# Fitting a nanobody loop to a SnoaL-like domain

The site on this SnoaL-like domain-containing protein poses a problem of mixed chemistry. Its helices, strands and loops present oily side chains alongside polar and charged ones. A binder has to cover the greasy surface without leaving those polar groups cut off from both water and hydrogen-bond partners.

The target sequence: MGTILKENAVSFLQLVASGNVREAYQRYAGPNFRHHNPFFRGDAHSLMLAMEENAAKNPHKILEVKRAIEEGNIVAVHSHVKQNQEDLGGAVVHIFRFHNDQIVELWDVGQPIPADSPNENGMF

The starting binder, a 116-residue nanobody: QLQLVESGGGLVQAGGSMRLSCAASGTIAGQTVGWHRQAPGKQRELVAKIQGGSTYYDDSVKGRFTISRDNTKNTVYLQMNSLKVEDTAVYYCAAGVFALLWIDYWGQGTQVTVSS

Predicted complex (target, then binder):
């Protein structure tokens, strides 16, 4: 896994995926943590509440980390995420900025996996 | 948070047509949006899905139903033609968005009843 920052980023995502959203934030969220997801207010609390609500409705989420890349205090994590085992899911990249080993900024970009695709190599 | 509101359901005779609308409170351009239905005593099933420029239809509705999207109104439509009694169900609109992980949003549902 490399450095502590990569491990922290992956652990944060795994906790969120398992429904332990408040624990993930308590361990890794820094002060004034902000995010850039266009569907929510940019504060950490609004996103946390949405993640908790969704985890309650979808208790069998699957996160498969494919790779993580670190440069300085930035970590990018490439993952396959699914709502449950039957879901095709999506490919997502989470980009974390750290300060004092805590998350202070987050970007996420994702693409749903189509049921059919001309690309024989798949999404991963 | 994204909210989805379905409309357009009601009572229709077999052979008839009906259009459902799913209005979103924010942009759904580029997102996957689907229509699902749940008949009494049955599991919810995907009926139609639109993702980018691609569409998917369940075999039971292919050729009869058409899904479309108007991004300027943040609205997805399901045009239902040649309706059958077995199309009777509650129809739900659902959208998937990426927010830290995958989050799905569901509307409250609209009843479609097809009488013979």
């Amino acid at each position: 896994m490399g450095t502590i920052l990569k491990e922290n980023a992956v652990s944060f995502l795994q906790l969120v995926a398992s429904g332990n959203v408040r624990e993930a934030y308590q361990r890794y969220a820094g002060p004034n943590f902000r995010h850039h997801n266009p569907f929510f207010r940019g504060d950490a609390h609004s996103l946390m509440l949405a993640m908790e609500e969704n985890a309650a409705k979808n208790p069998h989420k699957i996160l498969e980390v494919k790779r993580a890349i670190e440069e300085g205090n930035i970590v990018a994590v490439h993952s396959h995420v699914k709502q449950n085992q039957e879901d095709l899911g999506g490919a997502v990249v989470h980009i974390f900025r750290f300060h004092n080993d805590q998350i202070v900024e987050l970007w996420d970009v994702g693409q749903p996996i189509p049921a059919d695709s001309p690309n024989e190599n798949g999404m991963f | 948070q994204l909210q989805l509101v379905e409309s357009g359901g009601g009572l229709v005779q077999a052979g008839g047509s009906m259009r459902l609308s799913c209005a979103a409170s924010g942009t759904i351009a580029g997102q996957t949006v689907g229509w699902h239905r749940q008949a009494p005593g049955k599991q919810r099933e995907l009926v139609a899905k639109i993702q980018g420029g691609s569409t998917y239809y369940d075999d039971s509705v292919k050729g009869r139903f058409t899904i479309s999207r108007d991004n300027t109104k943040n609205t997805v439509y399901l045009q239902m033609n040649s309706l059958k009694v077995e199309d009777t169900a509650v129809y739900y609109c659902a959208a998937g968005v990426f927010a830290l992980l995958w989050i799905d949003y569901w509307g409250q549902g609209t009843q479609v009843t097809v009488s013979s």

Every structure here is computed, and every verdict on binding is a prediction drawn from a modeled interface, with nothing measured. Numbering runs sequentially along each chain and follows no antibody scheme.

The nanobody makes most of its contacts through CDR3, its third binding loop. Each mutant is built from and compared with the baseline, meaning the best design so far.

## Histidine in place of Leu100

True or false: histidine in place of Leu100 costs the nanobody some binding? True, predicted binding falls, so leucine stays.

In CDR3, Leu100 nestles against the target's helical residues Phe12, Val16, Leu47 and Met51, while its backbone hydrogen-bonds to target His94 and Asp108. A polar ring probably suits that oily cluster poorly, though the mutant has no reliable modeled position to confirm this.

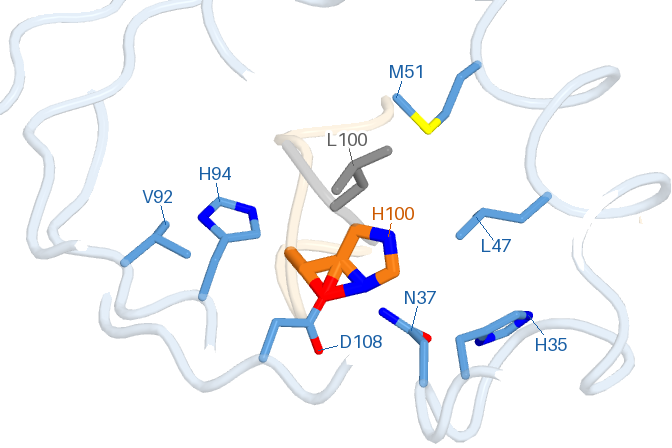
Histidine (orange) in place of Leu100 (gray), with target residues including Leu47, Met51, His94 and Asp108 in blue. Dashes in these pictures mark polar contacts in a single prediction; the text counts only contacts that most of the models share.

## Phenylalanine in place of Ala99

Does the mutant with phenylalanine in place of Ala99 bind less well than the baseline? Yes, it is predicted to, and alanine remains.

The methyl group of this CDR3 residue rests on Phe40 in a target loop. There may be too little room for a whole ring, but the mutant's placement is too uncertain to tell.

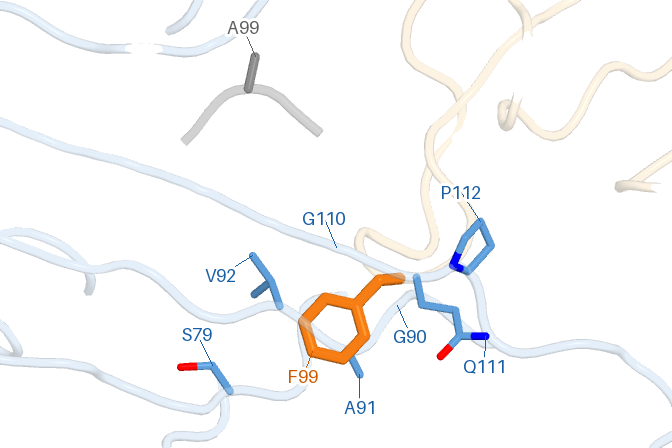
Phenylalanine in place of Ala99, overlaid on the earlier design's pose, with target Val92, Gly110 and Pro112.

## Glutamine in place of Trp102

Glutamine in place of Trp102: keep or toss? Keep; predicted binding improves greatly, and this becomes the baseline.

Trp102 in CDR3 lies against target Gln83 and Pro112, with a hydrogen bond from its backbone to Lys61. Glutamine preserves that bond and the Gln83 contact but leaves Pro112. Elsewhere, binder Leu100 reaches target Tyr25, and binder Gln51 loses its bond to the Pro112 backbone. A slimmer, flexible side chain may let the loop settle better, although the contacts alone do not explain so large a gain.

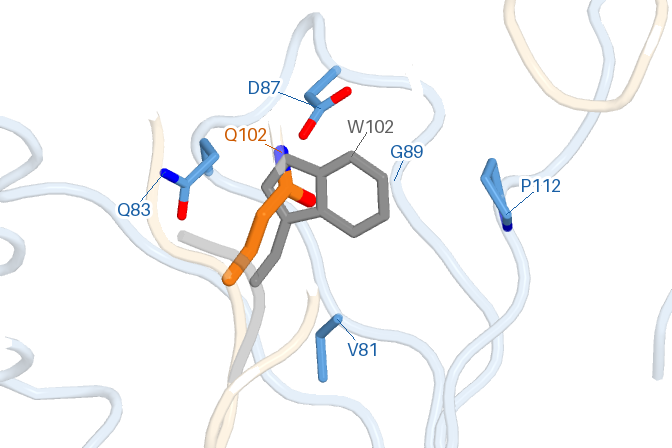
Glutamine in place of Trp102, with target Val81, Gln83 and Pro112.

## Threonine in place of Asp104

True or false: threonine in place of Asp104 weakens binding? True, according to the prediction, and aspartate is retained.

Either residue at this CDR3 position hydrogen-bonds to target Gln83, so the contacts leave the loss unexplained. Aspartate's charge or its unbranched beta carbon could matter.

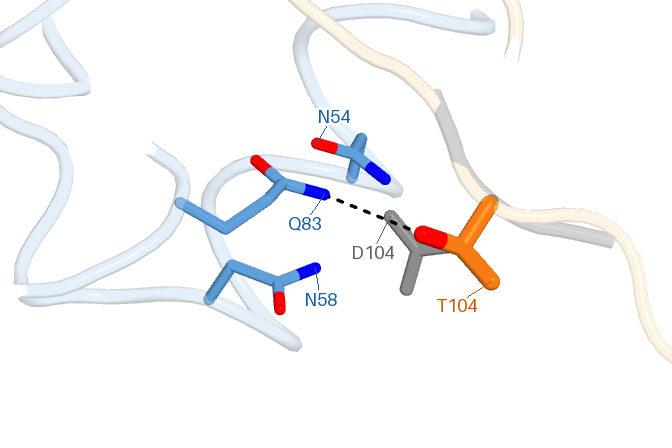
Threonine in place of Asp104, with target Asn54, Asn58 and Gln83.

## Asparagine in place of Gln51

Does asparagine in place of Gln51 make a poorer binder than the baseline? Yes, modeled binding declines, so glutamine stays.

In the current baseline, this CDR2 glutamine hydrogen-bonds to the target backbone at Gly89 and Ile113. Asparagine holds the Ile113 bond and leans on Pro112, but lets go of Gly89. It carries the same amide on a shorter arm, which probably cannot bridge the gap.

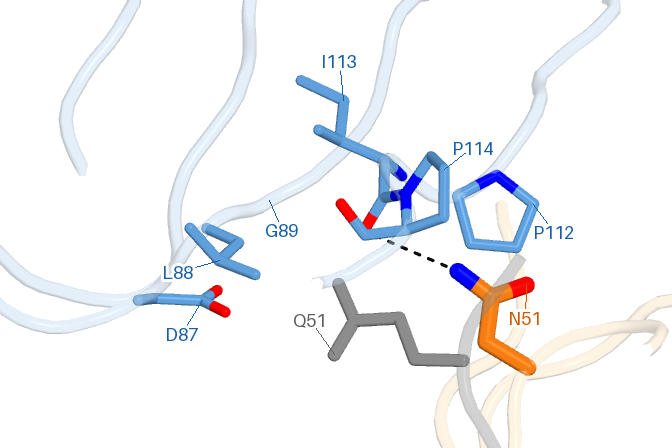
Asparagine in place of Gln51, with target Gly89, Pro112 and Ile113.

## Tryptophan in place of Val97

Tryptophan in place of Val97: keep or toss? Toss; computed binding is far worse.

Val97 in CDR3 sits against Phe39 in a target loop. Tryptophan is also hydrophobic, so its bulk is the likelier problem, but the mutant yields no dependable bound structure to inspect.

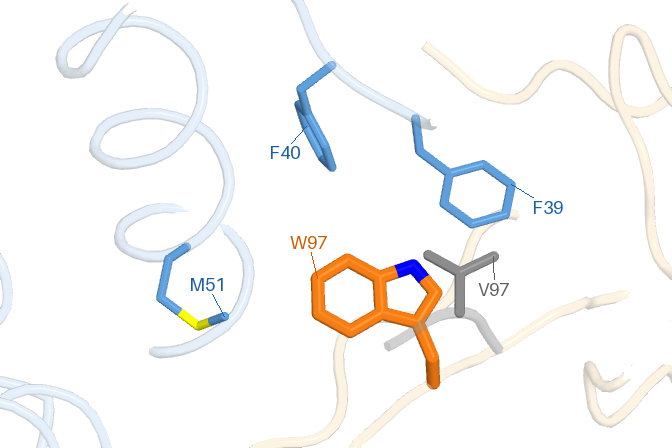
Tryptophan in place of Val97, overlaid on the earlier design's pose, with target Phe39, Phe40 and Met51.

## Tyrosine in place of Leu100

True or false: tyrosine in place of Leu100 sacrifices binding? True, and the predicted loss is large. The baseline stands.

Leu100 now meets target Phe12, Tyr25, Leu47 and Leu106, its backbone still bonded to His94 and Asp108. Like the histidine mutant, this one cannot be placed with confidence. Together they suggest that the pocket prefers an aliphatic side chain to a flat ring bearing a polar group.

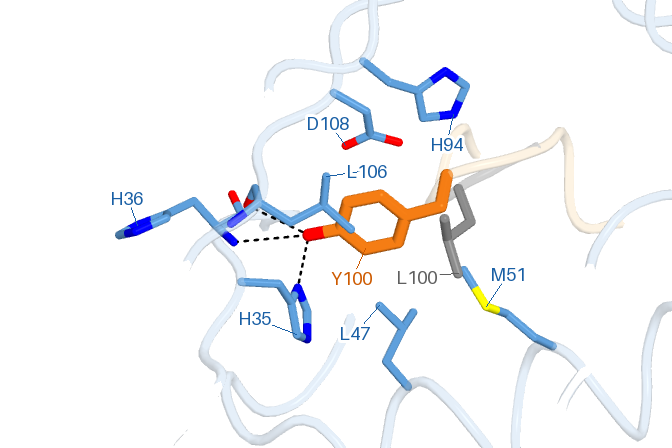
Tyrosine in place of Leu100, with target Leu47, His94, Leu106 and Asp108.

## Tryptophan in place of Gly52

Does the nanobody bind less well with tryptophan in place of Gly52? Yes, that is the prediction, so glycine remains.

This CDR2 glycine only grazes target Pro112 and Pro114, and tryptophan does no more than brush Gln111 and Pro112. The large ring adds little contact and may restrict a backbone that benefits from glycine's freedom.

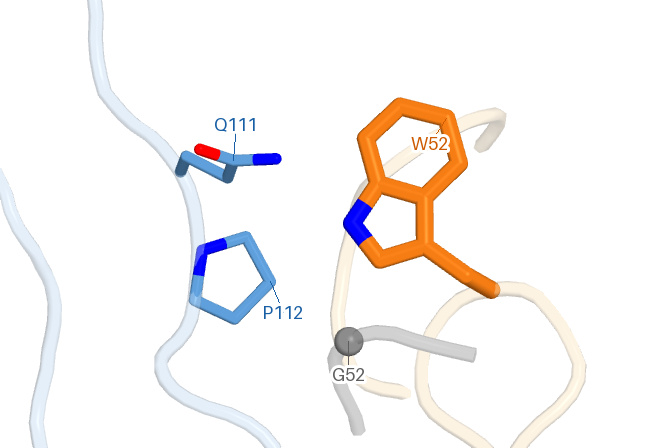
Tryptophan in place of Gly52, with the old binder overlaid on the new pose beside target Gln111 and Pro112.

## Phenylalanine in place of Leu101

Phenylalanine in place of Leu101: keep or toss? Toss; binding is expected to weaken.

Leu101 in CDR3 touches the target helices at Val16, Ala17 and Met51. Phenylalanine trades Met51 for Lys61, Leu63 and Val81, and its neighbors change too. Binder Phe98 loses target Val81, binder Leu100 loses Tyr25, and the backbone bond of binder Gln102 moves from Lys61 to Asn54. The ring seems to win its contacts at the expense of the surrounding loop.

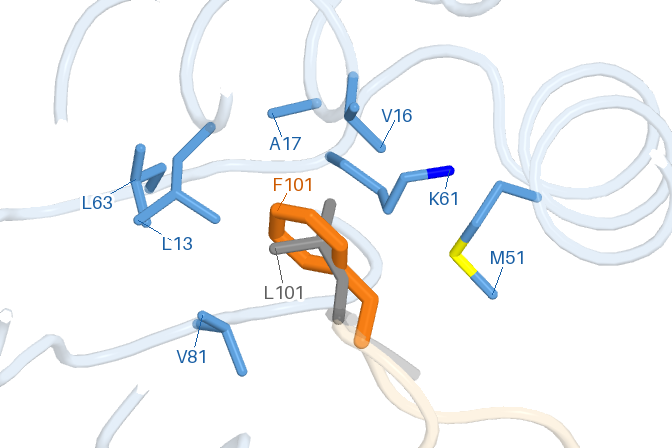
Phenylalanine in place of Leu101, with target Val16, Ala17, Met51, Leu63 and Val81.

## Alanine in place of Gln31

True or false: alanine in place of Gln31 costs some binding? False; predicted binding improves, and the substitution joins the baseline.

Gln31 in CDR1 rests on target Phe39, which alanine scarcely reaches. The gains appear elsewhere: binder Gln1 hydrogen-bonds to target Glu53, while binder Gln102 touches target Val81 and bonds to the Gln83 backbone. Trimming this side chain may let the nanobody seat itself more favorably.

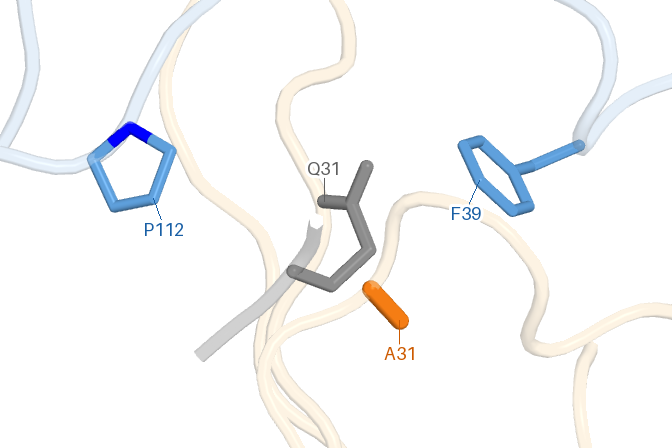
Alanine in place of Gln31, with target Phe39 and Pro112.

## Alanine in place of Leu100

Does the mutant with alanine in place of Leu100 bind less well than the baseline? Yes, far less well in the model. Leucine stays.

The backbone bonds to target His94 and Asp108 survive, as does the Met51 contact, but alanine falls short of Phe12, Tyr25, Leu47 and Leu106. Next door, binder Leu101 loses Met51. Backbone bonding is apparently not enough when the hydrophobic pocket goes unfilled.

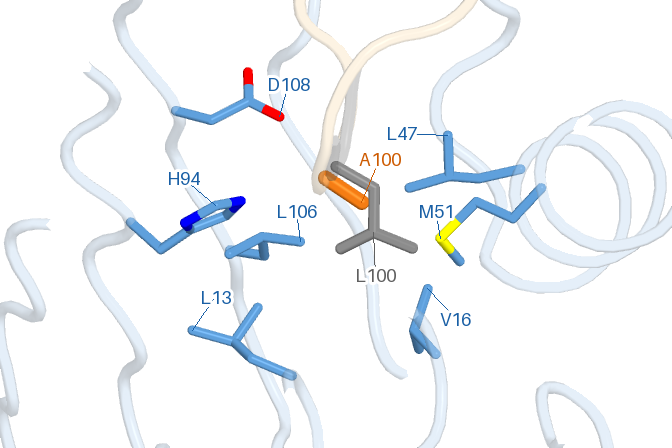
Alanine in place of Leu100, with target Leu47, Met51, His94, Leu106 and Asp108.

## Serine in place of Phe98

Serine in place of Phe98: keep or toss? Toss; predicted binding drops steeply.

This CDR3 ring spreads across the target's strands at Val81, Gly90, Val92, Gly110, Gln111 and Pro112. Glycines leave a sheet's backbone exposed, offering a good bed for a flat aromatic group. Serine keeps the bond from its backbone to target Asn37 but loses all that packing, which probably accounts for the drop.

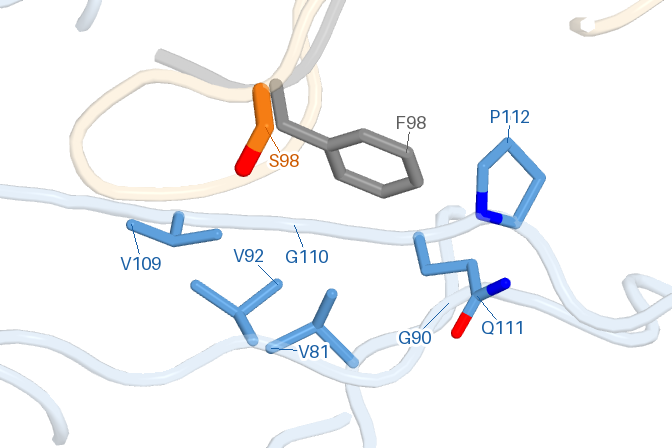
Serine in place of Phe98, with target Val81, Gly90, Val92, Gly110 and Pro112.

## Tyrosine in place of Leu101

True or false: tyrosine in place of Leu101 reduces binding? True, by a wide computed margin, so leucine is kept.

Tyrosine retains target Val16, Ala17 and Met51, exchanges Val81 for Asn54 and Lys61, and hydrogen-bonds to the backbone of Met51 and Ala55. Among other shifts, however, binder Leu100 loses its bond to target Asp108, and binder Gln102 loses its Val81 contact and Gln83 bond. As with phenylalanine, a ring here appears to unsettle its neighbors, and new hydrogen bonds do not compensate.

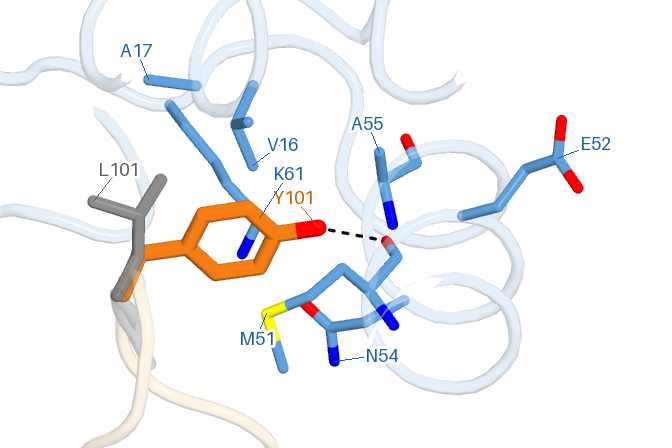
Tyrosine in place of Leu101, with target Val16, Met51, Asn54, Ala55 and Lys61.

## Leucine in place of Gly96

Does leucine in place of Gly96 leave the nanobody binding less well? No, it is predicted to bind better and becomes the baseline.

Gly96, early in CDR3, has no consistent contact with the target, whereas leucine reaches Gln83. That added surface, or a less floppy backbone, may explain the gain. It comes even though binder Phe98 loses target Val81 and Val92, and binder Gln102 loses its bond to the Gln83 backbone.

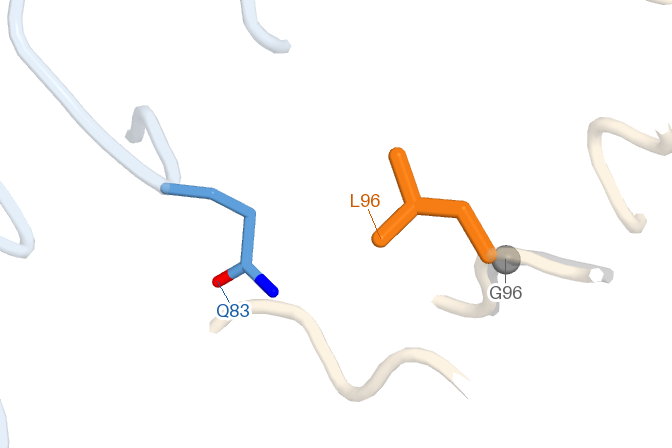
Leucine in place of Gly96, with target Gln83.

## Threonine in place of Ile103

Threonine in place of Ile103: keep or toss? Toss; modeled binding is much weaker.

Ile103 in CDR3 spans target Phe40 and the helical residues Ala50, Met51 and Asn54. Threonine, similarly branched but shorter and more polar, holds only Met51 and Asn54. Contacts also reshuffle along the loop, with binder Leu96 losing target Gln83 and binder Leu101 losing Met51. The position seems to need isoleucine's nonpolar reach.

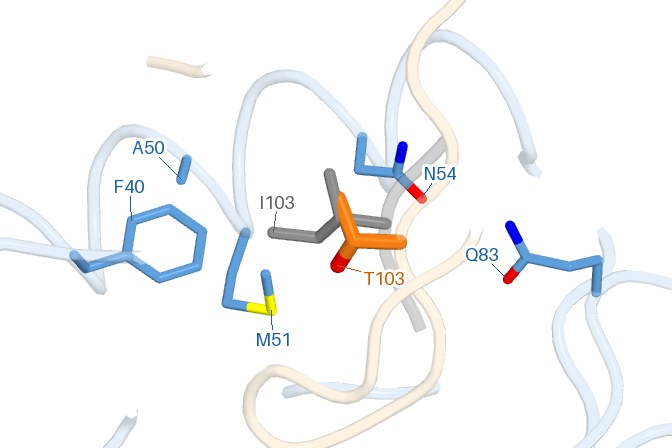
Threonine in place of Ile103, with target Phe40, Ala50, Met51 and Asn54.

## Threonine in place of Asp104, on the Leu96 baseline

True or false: threonine in place of Asp104 costs this baseline some binding? True, and now the predicted loss is large. Aspartate stays.

In this baseline, Asp104 hydrogen-bonds to target Asn54 and Asn58, and its backbone also bonds to Asn54. Threonine bonds to Gln83 instead, while binder Leu96 loses that same partner and binder Gln102 swaps its Lys61 bond for one to target Asp87. The substitution plausibly hurts more than before because aspartate now has a richer network to lose.

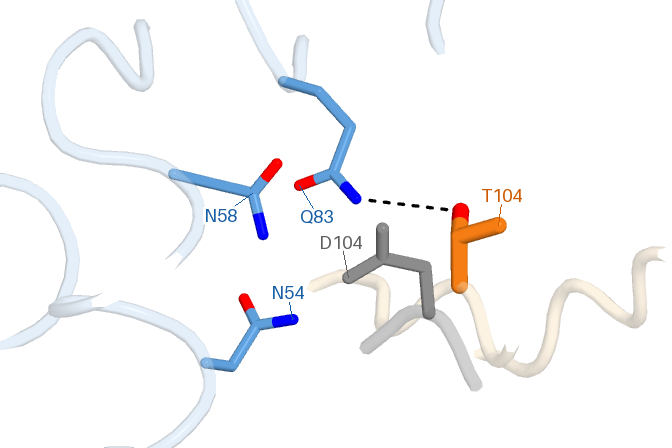
Threonine in place of Asp104, shown with the target's Asn54, Asn58 and Gln83.

## Tryptophan in place of Gln102

Does the mutant with tryptophan in place of Gln102 bind less well than the baseline? Yes, predicted binding falls, and glutamine remains.

Tryptophan keeps glutamine's contacts with target Lys61, Val81 and Gln83, adds hydrogen bonds, and extends over Gly90, Val92, Gly110, Gln111 and Pro112. Meanwhile binder Phe98 shifts from Gly90 and Gln111 toward Val92, Asp108 and Val109, and binder Leu96 loses Gln83. Crowding within the loop may outweigh the extra contacts, which would also fit glutamine's earlier advantage.

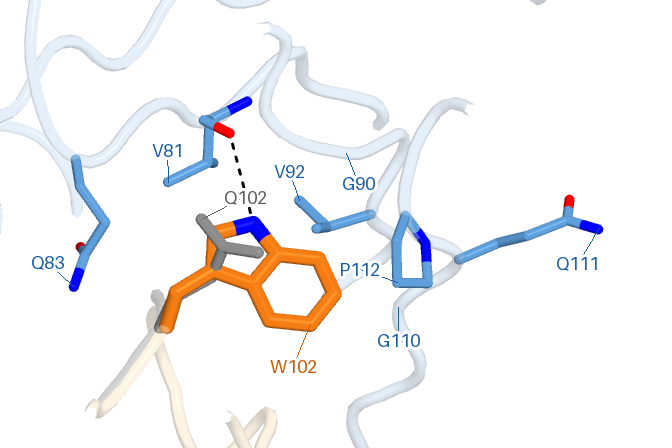
Tryptophan in place of Gln102, with target Val81, Gln83, Gly90 and Pro112.

## The best design

The best of the series carries alanine in place of Gln31, leucine in place of Gly96 and glutamine in place of Trp102. It is predicted to bind far better than the start, and its interface is modeled with confidence.

Its sequence: QLQLVESGGGLVQAGGSMRLSCAASGTIAGATVGWHRQAPGKQRELVAKIQGGSTYYDDSVKGRFTISRDNTKNTVYLQMNSLKVEDTAVYYCAALVFALLQIDYWGQGTQVTVSS

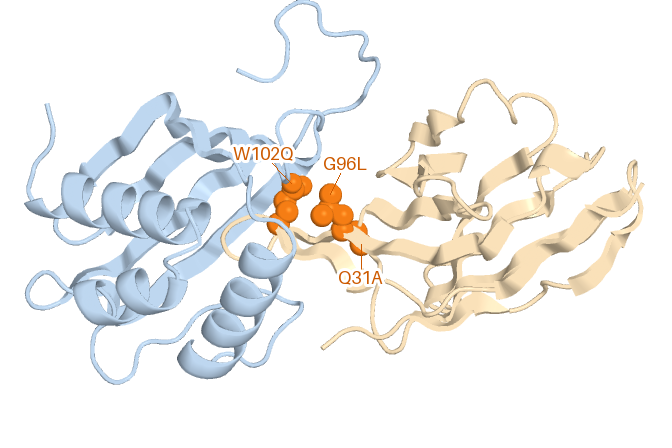
The whole complex, with the target in pale blue, the binder in pale orange and side chains that differ from the start as orange spheres.

## What this target wants from a binder

The predictions favor a hydrophobic CDR3 core with closely fitted side chains. Binder Phe98 supplies an aromatic face for the target's strands, Leu100 fills the pocket by target Phe12, Tyr25 and Leu47, and binder Leu101 and Ile103 cover the helices around target Met51. The loop's backbone serves the polar groups nearby, bonding to target Asn37, Lys61, His94 and Asp108.

Around that core, the models prefer compact side chains at binder positions 31, 97 and 99, glycine at 52, and leucine at 96 to reach target Gln83. They also favor glutamine at 51 and 102, and aspartate at 104 facing target Asn54 and Asn58.

The substitutions to avoid, on these predictions, are those that shrink binder positions 98, 100 or 103, or put rings at 52, 97, 99, 100, 101 or 102. A larger residue can gain contacts while the design as a whole gets worse, so each substitution is best judged together with what its neighbors lose.